Scientist: The binder covers a surface of helix, loops and a little strand on a glutaredoxin domain-containing protein from Bacteria candidate phyla.

The target is: MSKITIYSTATCGYCKMLKSYLQSKDIDYDEKHADQDQKLAEELYEKSGQLGVPFTIIEKEDGTVEKVLGFDRNKINSVLGIA

The starting nanobody is: QVQLVESGGGVVQTGDSLMLSCTVSGHTSSVRLAGWFRQTPRKQREFVAAINVRDGITIYGNSVKGRFTVSRDNAKNMVYLRMNSLKPEDTAVYFCAVQVNTVRPPVPAEKYHYWGQGTQVTVSS

Modelled complex:
Amino acid sequence: MSKITIYSTATCGYCKMLKSYLQSKDIDYDEKHADQDQKLAEELYEKSGQLGVPFTIIEKEDGTVEKVLGFDRNKINSVLGIA
Amino acid sequence: QVQLVESGGGVVQTGDSLMLSCTVSGHTSSVRLAGWFRQTPRKQREFVAAINVRDGITIYGNSVKGRFTVSRDNAKNMVYLRMNSLKPEDTAVYFCAVQVNTVRPPVPAEKYHYWGQGTQVTVSS
């Protein structure tokens, strides 16, 4: 099973859409609130090179790590194997 | 098109605080990221701080962390830089700049699409 981490903020509409999409597929995720903790904002920058949200890290069972900028449903589906 | 005008610069003493303002006009709805940079005659332009204007996420250059705060007021199309505990080393021309349409890396100056003309900050000993 993949481990999913989403960087988000309270006012981010696409973050809400991404979370709703994953919940509709019964997919668990962890959330990092980049607007509530400056260390998480710095972590977002270090891992993604930019300050946009949502930003999703998917750690697959085989050890590969995929990074998805924005609510890119096609890429989320491809990485997670959703038809 | 987006236009930027900085204000609030001046001459202050070591230890003082100062707030710079950046008035953003034109196609303001296209703005995604606002940044502050500073320039002295003998150094490359230095990244100071940036803010994602829609989501409020901020990042700071190492030399200003803990002393400077970037913020925005989207209703007024304003971006601010509050500078506390000023040092002579903070003396520079301060520029605001913006990225439009998409969020790009915040530190490289060449990633910014529109720039203000700058405002001078001078910190006396």

Colleague: Every structure and binding effect here is computed, not measured. Numbering runs sequentially along each chain, without an antibody scheme. Each trial mutates the best design so far, called the reference.

Scientist: What does I59L do? The binder's I59, in CDR2, rests against the target's E42, Y45 and L51.

Colleague: It is predicted to be helpful and enters the reference. Leucine touches the same residues, so the contacts don't explain the gain; its different branching may fit better.

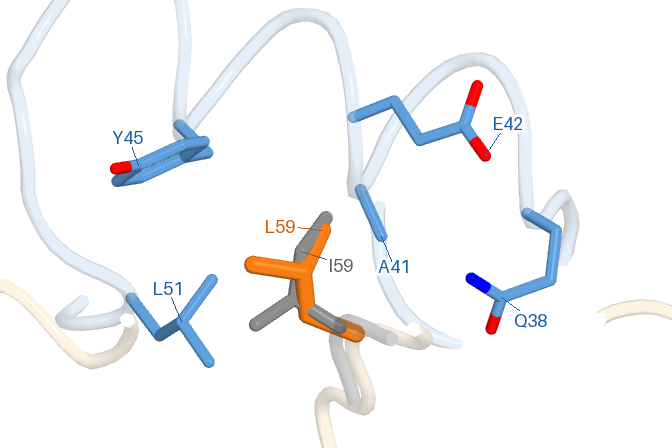
I59L is shown near Q38, A41, E42, Y45 and L51, with the old side chain gray, the new orange and target residues blue. Throughout, dashed lines are the polar contacts of just the one model drawn; some don't hold up in repeat predictions, and the text doesn't count them.

Scientist: And L33F, in CDR1, where leucine touches the target's L51?

Colleague: The prediction is that it is very harmful. Phenylalanine still reaches L51, but the binder's L59 and V103 lose hold of it, suggesting that the ring crowds its neighbors.

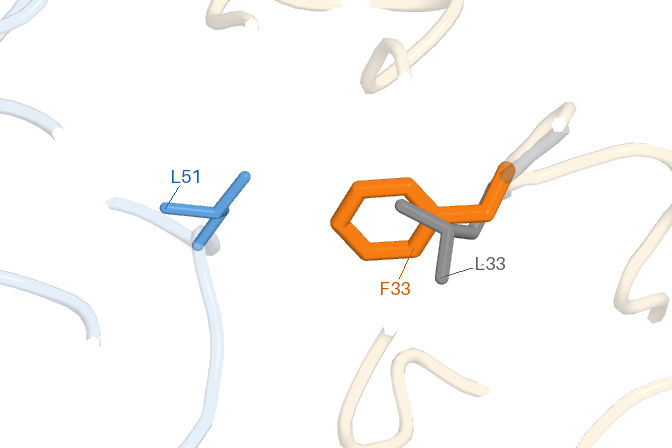
L33F appears beside the target's L51.

Scientist: In CDR2, I57 nestles among the target's T9, A34, A41, L44, L51 and V53. What about I57T?

Colleague: That is predicted to be severely harmful, leaving no reliable binding arrangement. This largely hydrophobic pocket probably needs more nonpolar bulk than threonine offers.

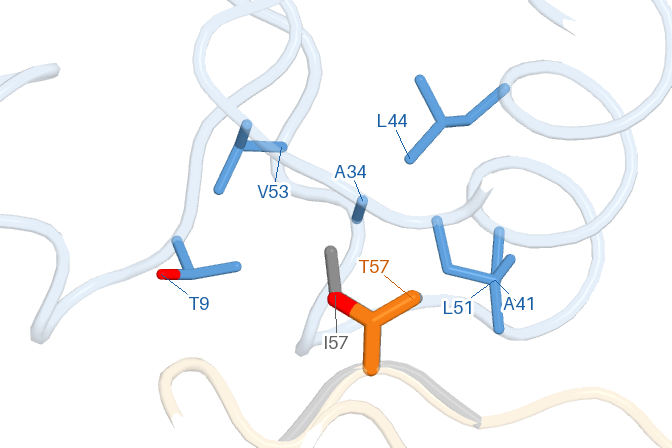
I57T is overlaid on the reference pose among the target's T9, A34, A41, L44, L51 and V53.

Scientist: Next door, T58 hydrogen-bonds to the target's Q38 through both backbone and side chain. How does T58P fare?

Colleague: It is expected to be very harmful, and the binder's placement becomes uncertain. Proline lacks both a backbone NH and a hydroxyl, so it probably disrupts that bonding.

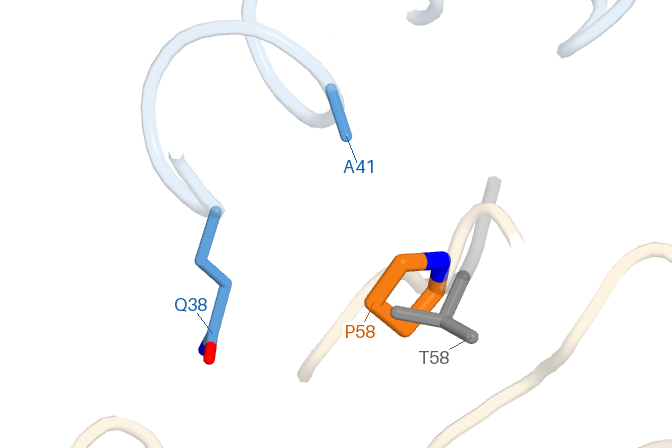
T58P is drawn with the target's Q38 and A41.

Scientist: In CDR3, P106 lies against the target's Y45 and L51. What comes of P106E?

Colleague: A helpful mutation, by prediction, and it joins L59 in the reference. Glutamate only grazes the target's G49 and Q50. However, the binder's R104 gains a hydrogen bond to the S48 backbone and contacts with Q50 and L69, while V103 leaves L51. The benefit may come from the loop resettling.

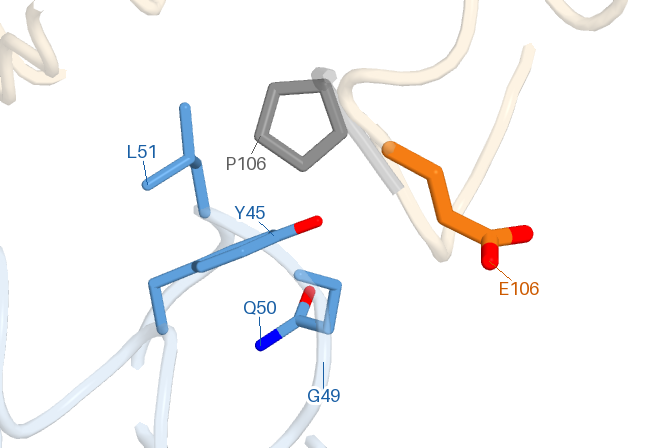
P106E is shown with the target's Y45, G49, Q50 and L51.

Scientist: What about L59T, where leucine covers the target's E42, Y45 and L51?

Colleague: It is predicted to be highly harmful, with no trustworthy complex emerging. Threonine is probably too short and polar to cover Y45 and L51.

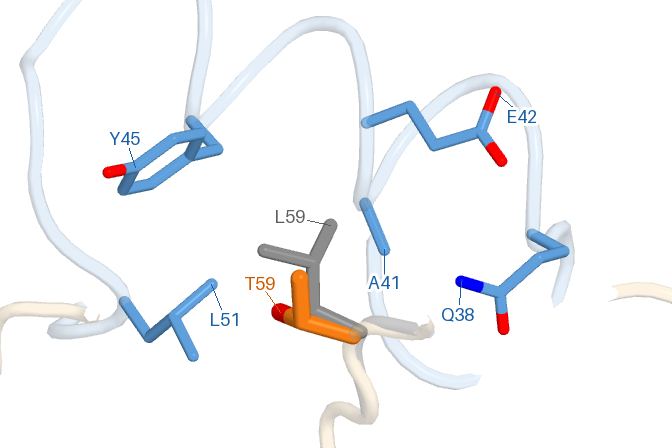
L59T is overlaid on the reference pose near the target's Q38, A41, E42, Y45 and L51.

Scientist: N52, in CDR2, hydrogen-bonds to the backbone of the target's L51. How does N52F go?

Colleague: The modelled effect is very harmful, and the binder has no dependable position. Phenylalanine's side chain cannot make that bond and may also be too large.

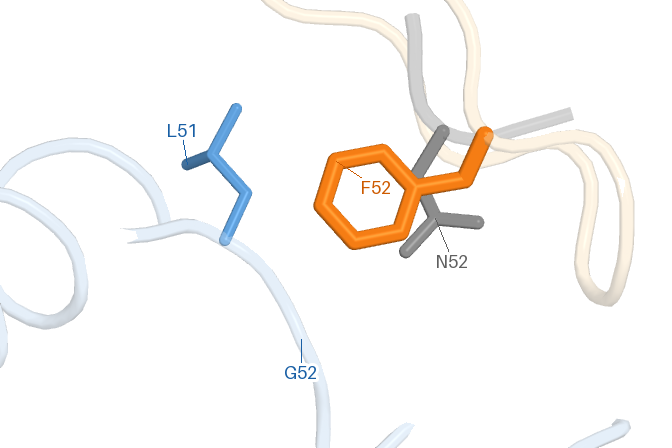
N52F appears beside the target's L51 and G52.

Scientist: And P108V, in CDR3, where proline just brushes the target's Y45?

Colleague: Predicted to be strongly harmful, it leaves the docking unresolved. So light a contact hardly explains that; proline may hold the loop in shape.

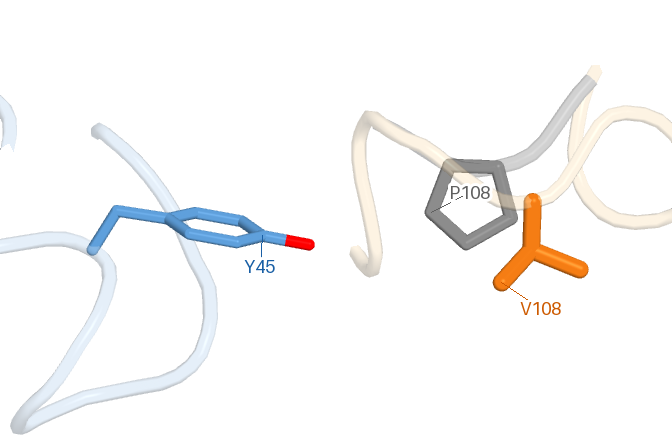
P108V is drawn with the target's Y45.

Scientist: Its neighbor V107 leans on the target's Y45. What does V107Y do?

Colleague: It comes out as very harmful in the prediction. Tyrosine keeps the Y45 contact and the binder's E106 settles against Q50, but CDR2's D55 stops packing against the target's T9. The larger ring may shift the whole binder.

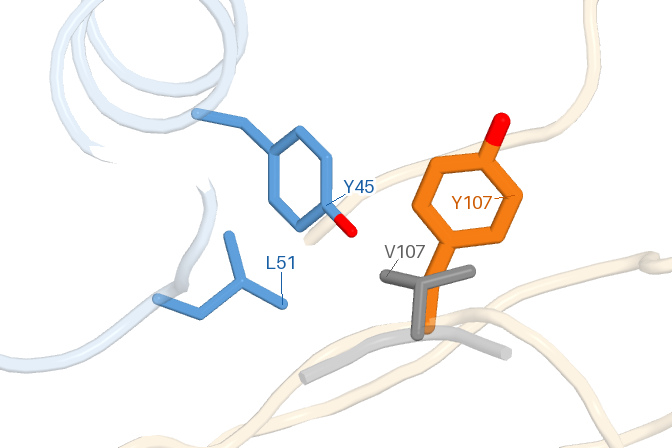
V107Y is shown with the target's Y45 and L51.

Scientist: What about E106N, given glutamate's light touch on the target's G49 and Q50?

Colleague: It is predicted to be harmful. Asparagine forms hydrogen bonds to the target's Y45 and G49 backbone, yet the binder's I57 loses A41. Perhaps the new bonds don't repay the disturbed packing and lost charge.

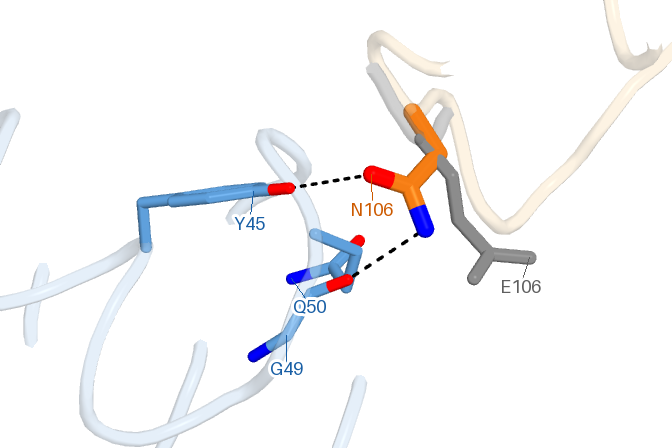
E106N appears with the target's Y45, G49 and Q50.

Scientist: And L59H, replacing the leucine against the target's E42, Y45 and L51?

Colleague: Very harmful, the prediction says, with no credible bound arrangement. Histidine is bulkier than threonine but also polar, which suggests this spot favors an aliphatic side chain.

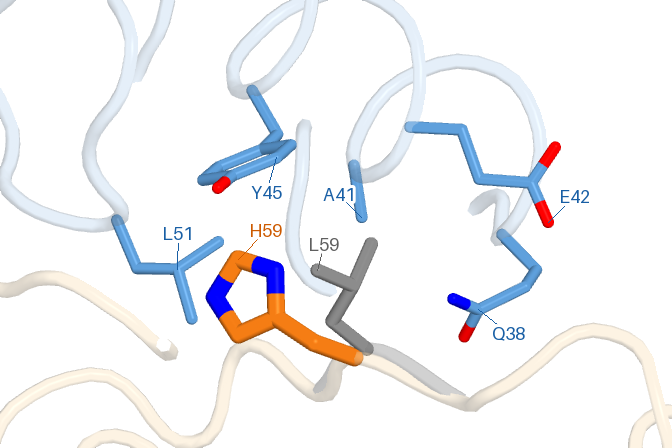
L59H is overlaid on the reference pose near the target's Q38, A41, E42, Y45 and L51.

Scientist: How does T58S affect threonine's two hydrogen bonds to the target's Q38?

Colleague: It is predicted to be harmless but no better, so threonine stays. Both bonds survive, making the methyl group look dispensable. Elsewhere, the binder's D55 gains a hydrogen bond to T9 and I57 loses L51.

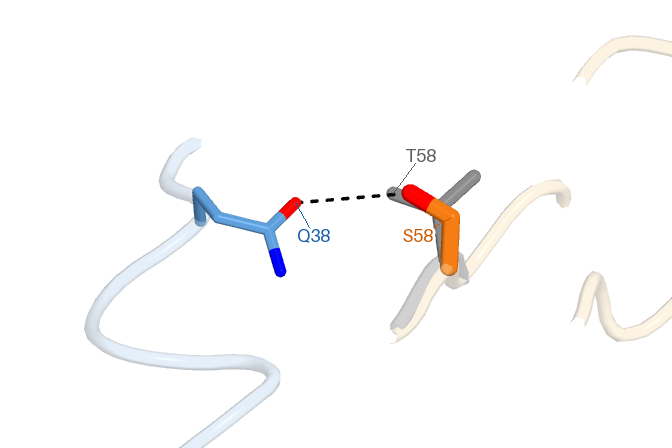
T58S is drawn with the target's Q38.

Scientist: What comes of P108Y, at the proline skimming the target's Y45?

Colleague: The expected effect is severely harmful, and the binder cannot be placed reliably. With valine faring similarly, proline's backbone constraint seems the likeliest explanation.

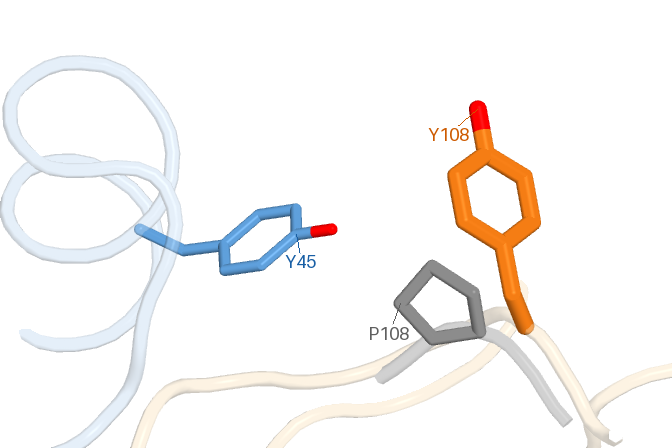
P108Y is overlaid on the reference pose beside the target's Y45.

Scientist: And T58Y, at the threonine doubly bonded to the target's Q38?

Colleague: That one is predicted to be harmless, though not adopted. Only the backbone bond to Q38 remains, while the binder's D55 backbone gains one to T9. Threonine's side-chain bond appears optional.

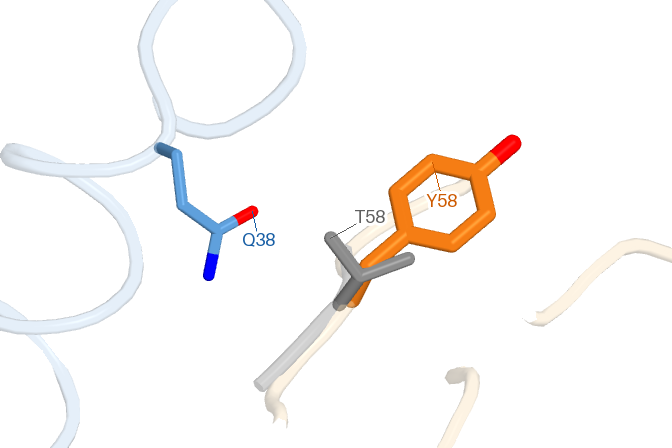
T58Y appears beside the target's Q38.

Scientist: In CDR3, R104 bonds to the target's S48 backbone and lies along Q50 and L69. What does R104Y do?

Colleague: The prediction is neutral, so arginine stays. Tyrosine drops the hydrogen bond but retains Q50 and L69, so covering them may matter more than charge. The binder's L33 also loses L51, and P105 loses G52.

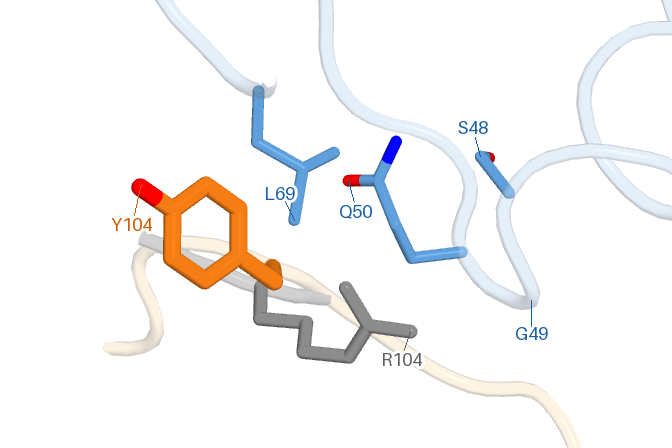
R104Y is shown with the target's S48, G49, Q50 and L69.

Scientist: P105 touches the target's L51 and G52, with a backbone-to-backbone hydrogen bond to L51. What about P105D?

Colleague: It is predicted to be very harmful. Aspartate keeps both L51 interactions but loses G52, while the binder's L33 loses L51 and R104 loses L69. A charge is probably costly against this nonpolar patch.

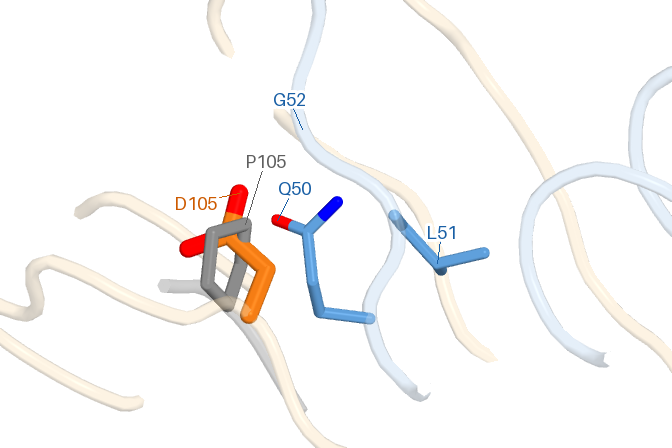
P105D is drawn with the target's Q50, L51 and G52.

Scientist: How does T58Q fare, replacing the threonine that bonds twice to the target's Q38?

Colleague: It is computed to be harmless, without gain, and the reference stands. The backbone bond persists, as with serine and tyrosine, so it is probably what counts here.

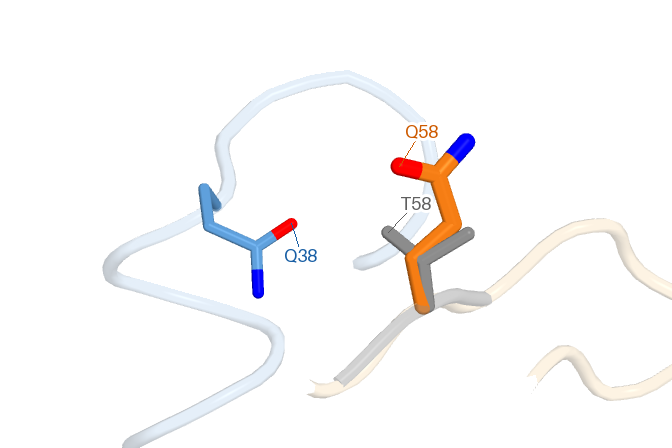
T58Q appears beside the target's Q38.

Scientist: And P105L, where proline touches the target's L51 and G52 and bonds to L51's backbone?

Colleague: This mutation is predicted to be helpful and is carried forward. Leucine keeps those interactions and adds a backbone hydrogen bond to the target's Q50. The binder's V103 reaches L69, though L33 loses L51. Aspartate also has the backbone NH that proline lacks, so leucine's nonpolar side chain probably matters too.

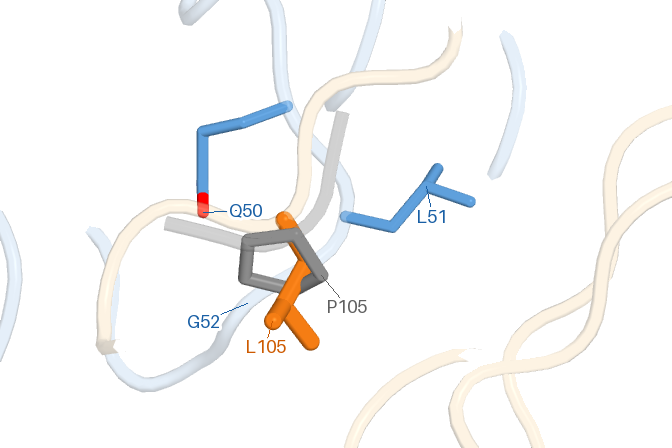
P105L is shown with the target's Q50, L51 and G52.

Scientist: V103, in CDR3, now rests on the target's L69. What does V103T do?

Colleague: It is expected to be harmless but no improvement, so valine remains. Threonine keeps the L69 contact, probably because its shape is so similar.

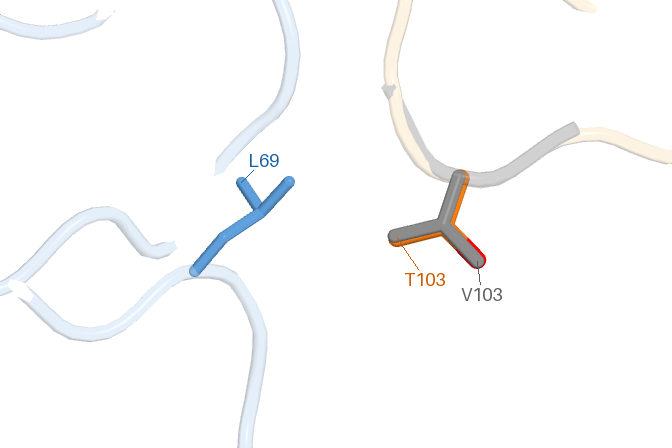
V103T is drawn with the target's L69.

Scientist: Which design is best overall?

Colleague: The one combining I59L, P106E and P105L. It is predicted to bind far better than the start, with a confidently modelled interface.

Its sequence is: QVQLVESGGGVVQTGDSLMLSCTVSGHTSSVRLAGWFRQTPRKQREFVAAINVRDGITLYGNSVKGRFTVSRDNAKNMVYLRMNSLKPEDTAVYFCAVQVNTVRLEVPAEKYHYWGQGTQVTVSS

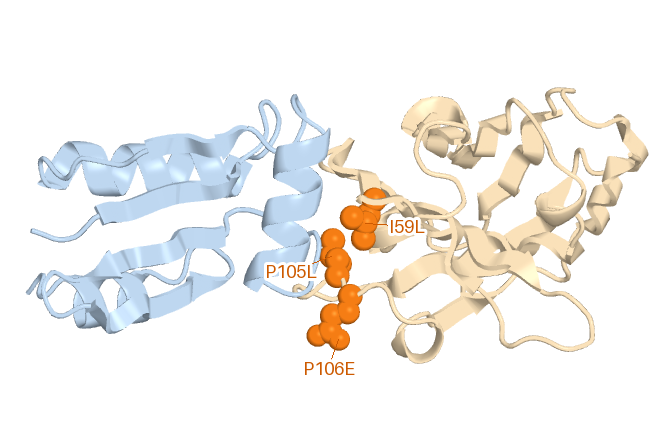
The whole final complex shows the target in pale blue, the binder in pale orange and the changed side chains as orange spheres.

Scientist: So what does this target want from a binder?

Colleague: The predictions favor aliphatic side chains around the target's L51, Y45 and the pocket by L44 and V53: binder I57, L59, L105 and a compact V107. They favor hydrogen bonds from binder N52 and the L105 backbone to the target's L51 backbone, and from position 58's backbone to Q38. Binder D55 against T9 and the salt bridge from K65 to E42 feature too, though neither is mutated.

In CDR3, the predictions prefer glutamate at 106 and proline at 108, probably for loop shape, and accept threonine at 103 or tyrosine at 104. They argue against polar replacements at 57, 59 and 105, large aromatic rings at 33, 52 and 107, and proline at the otherwise tolerant 58.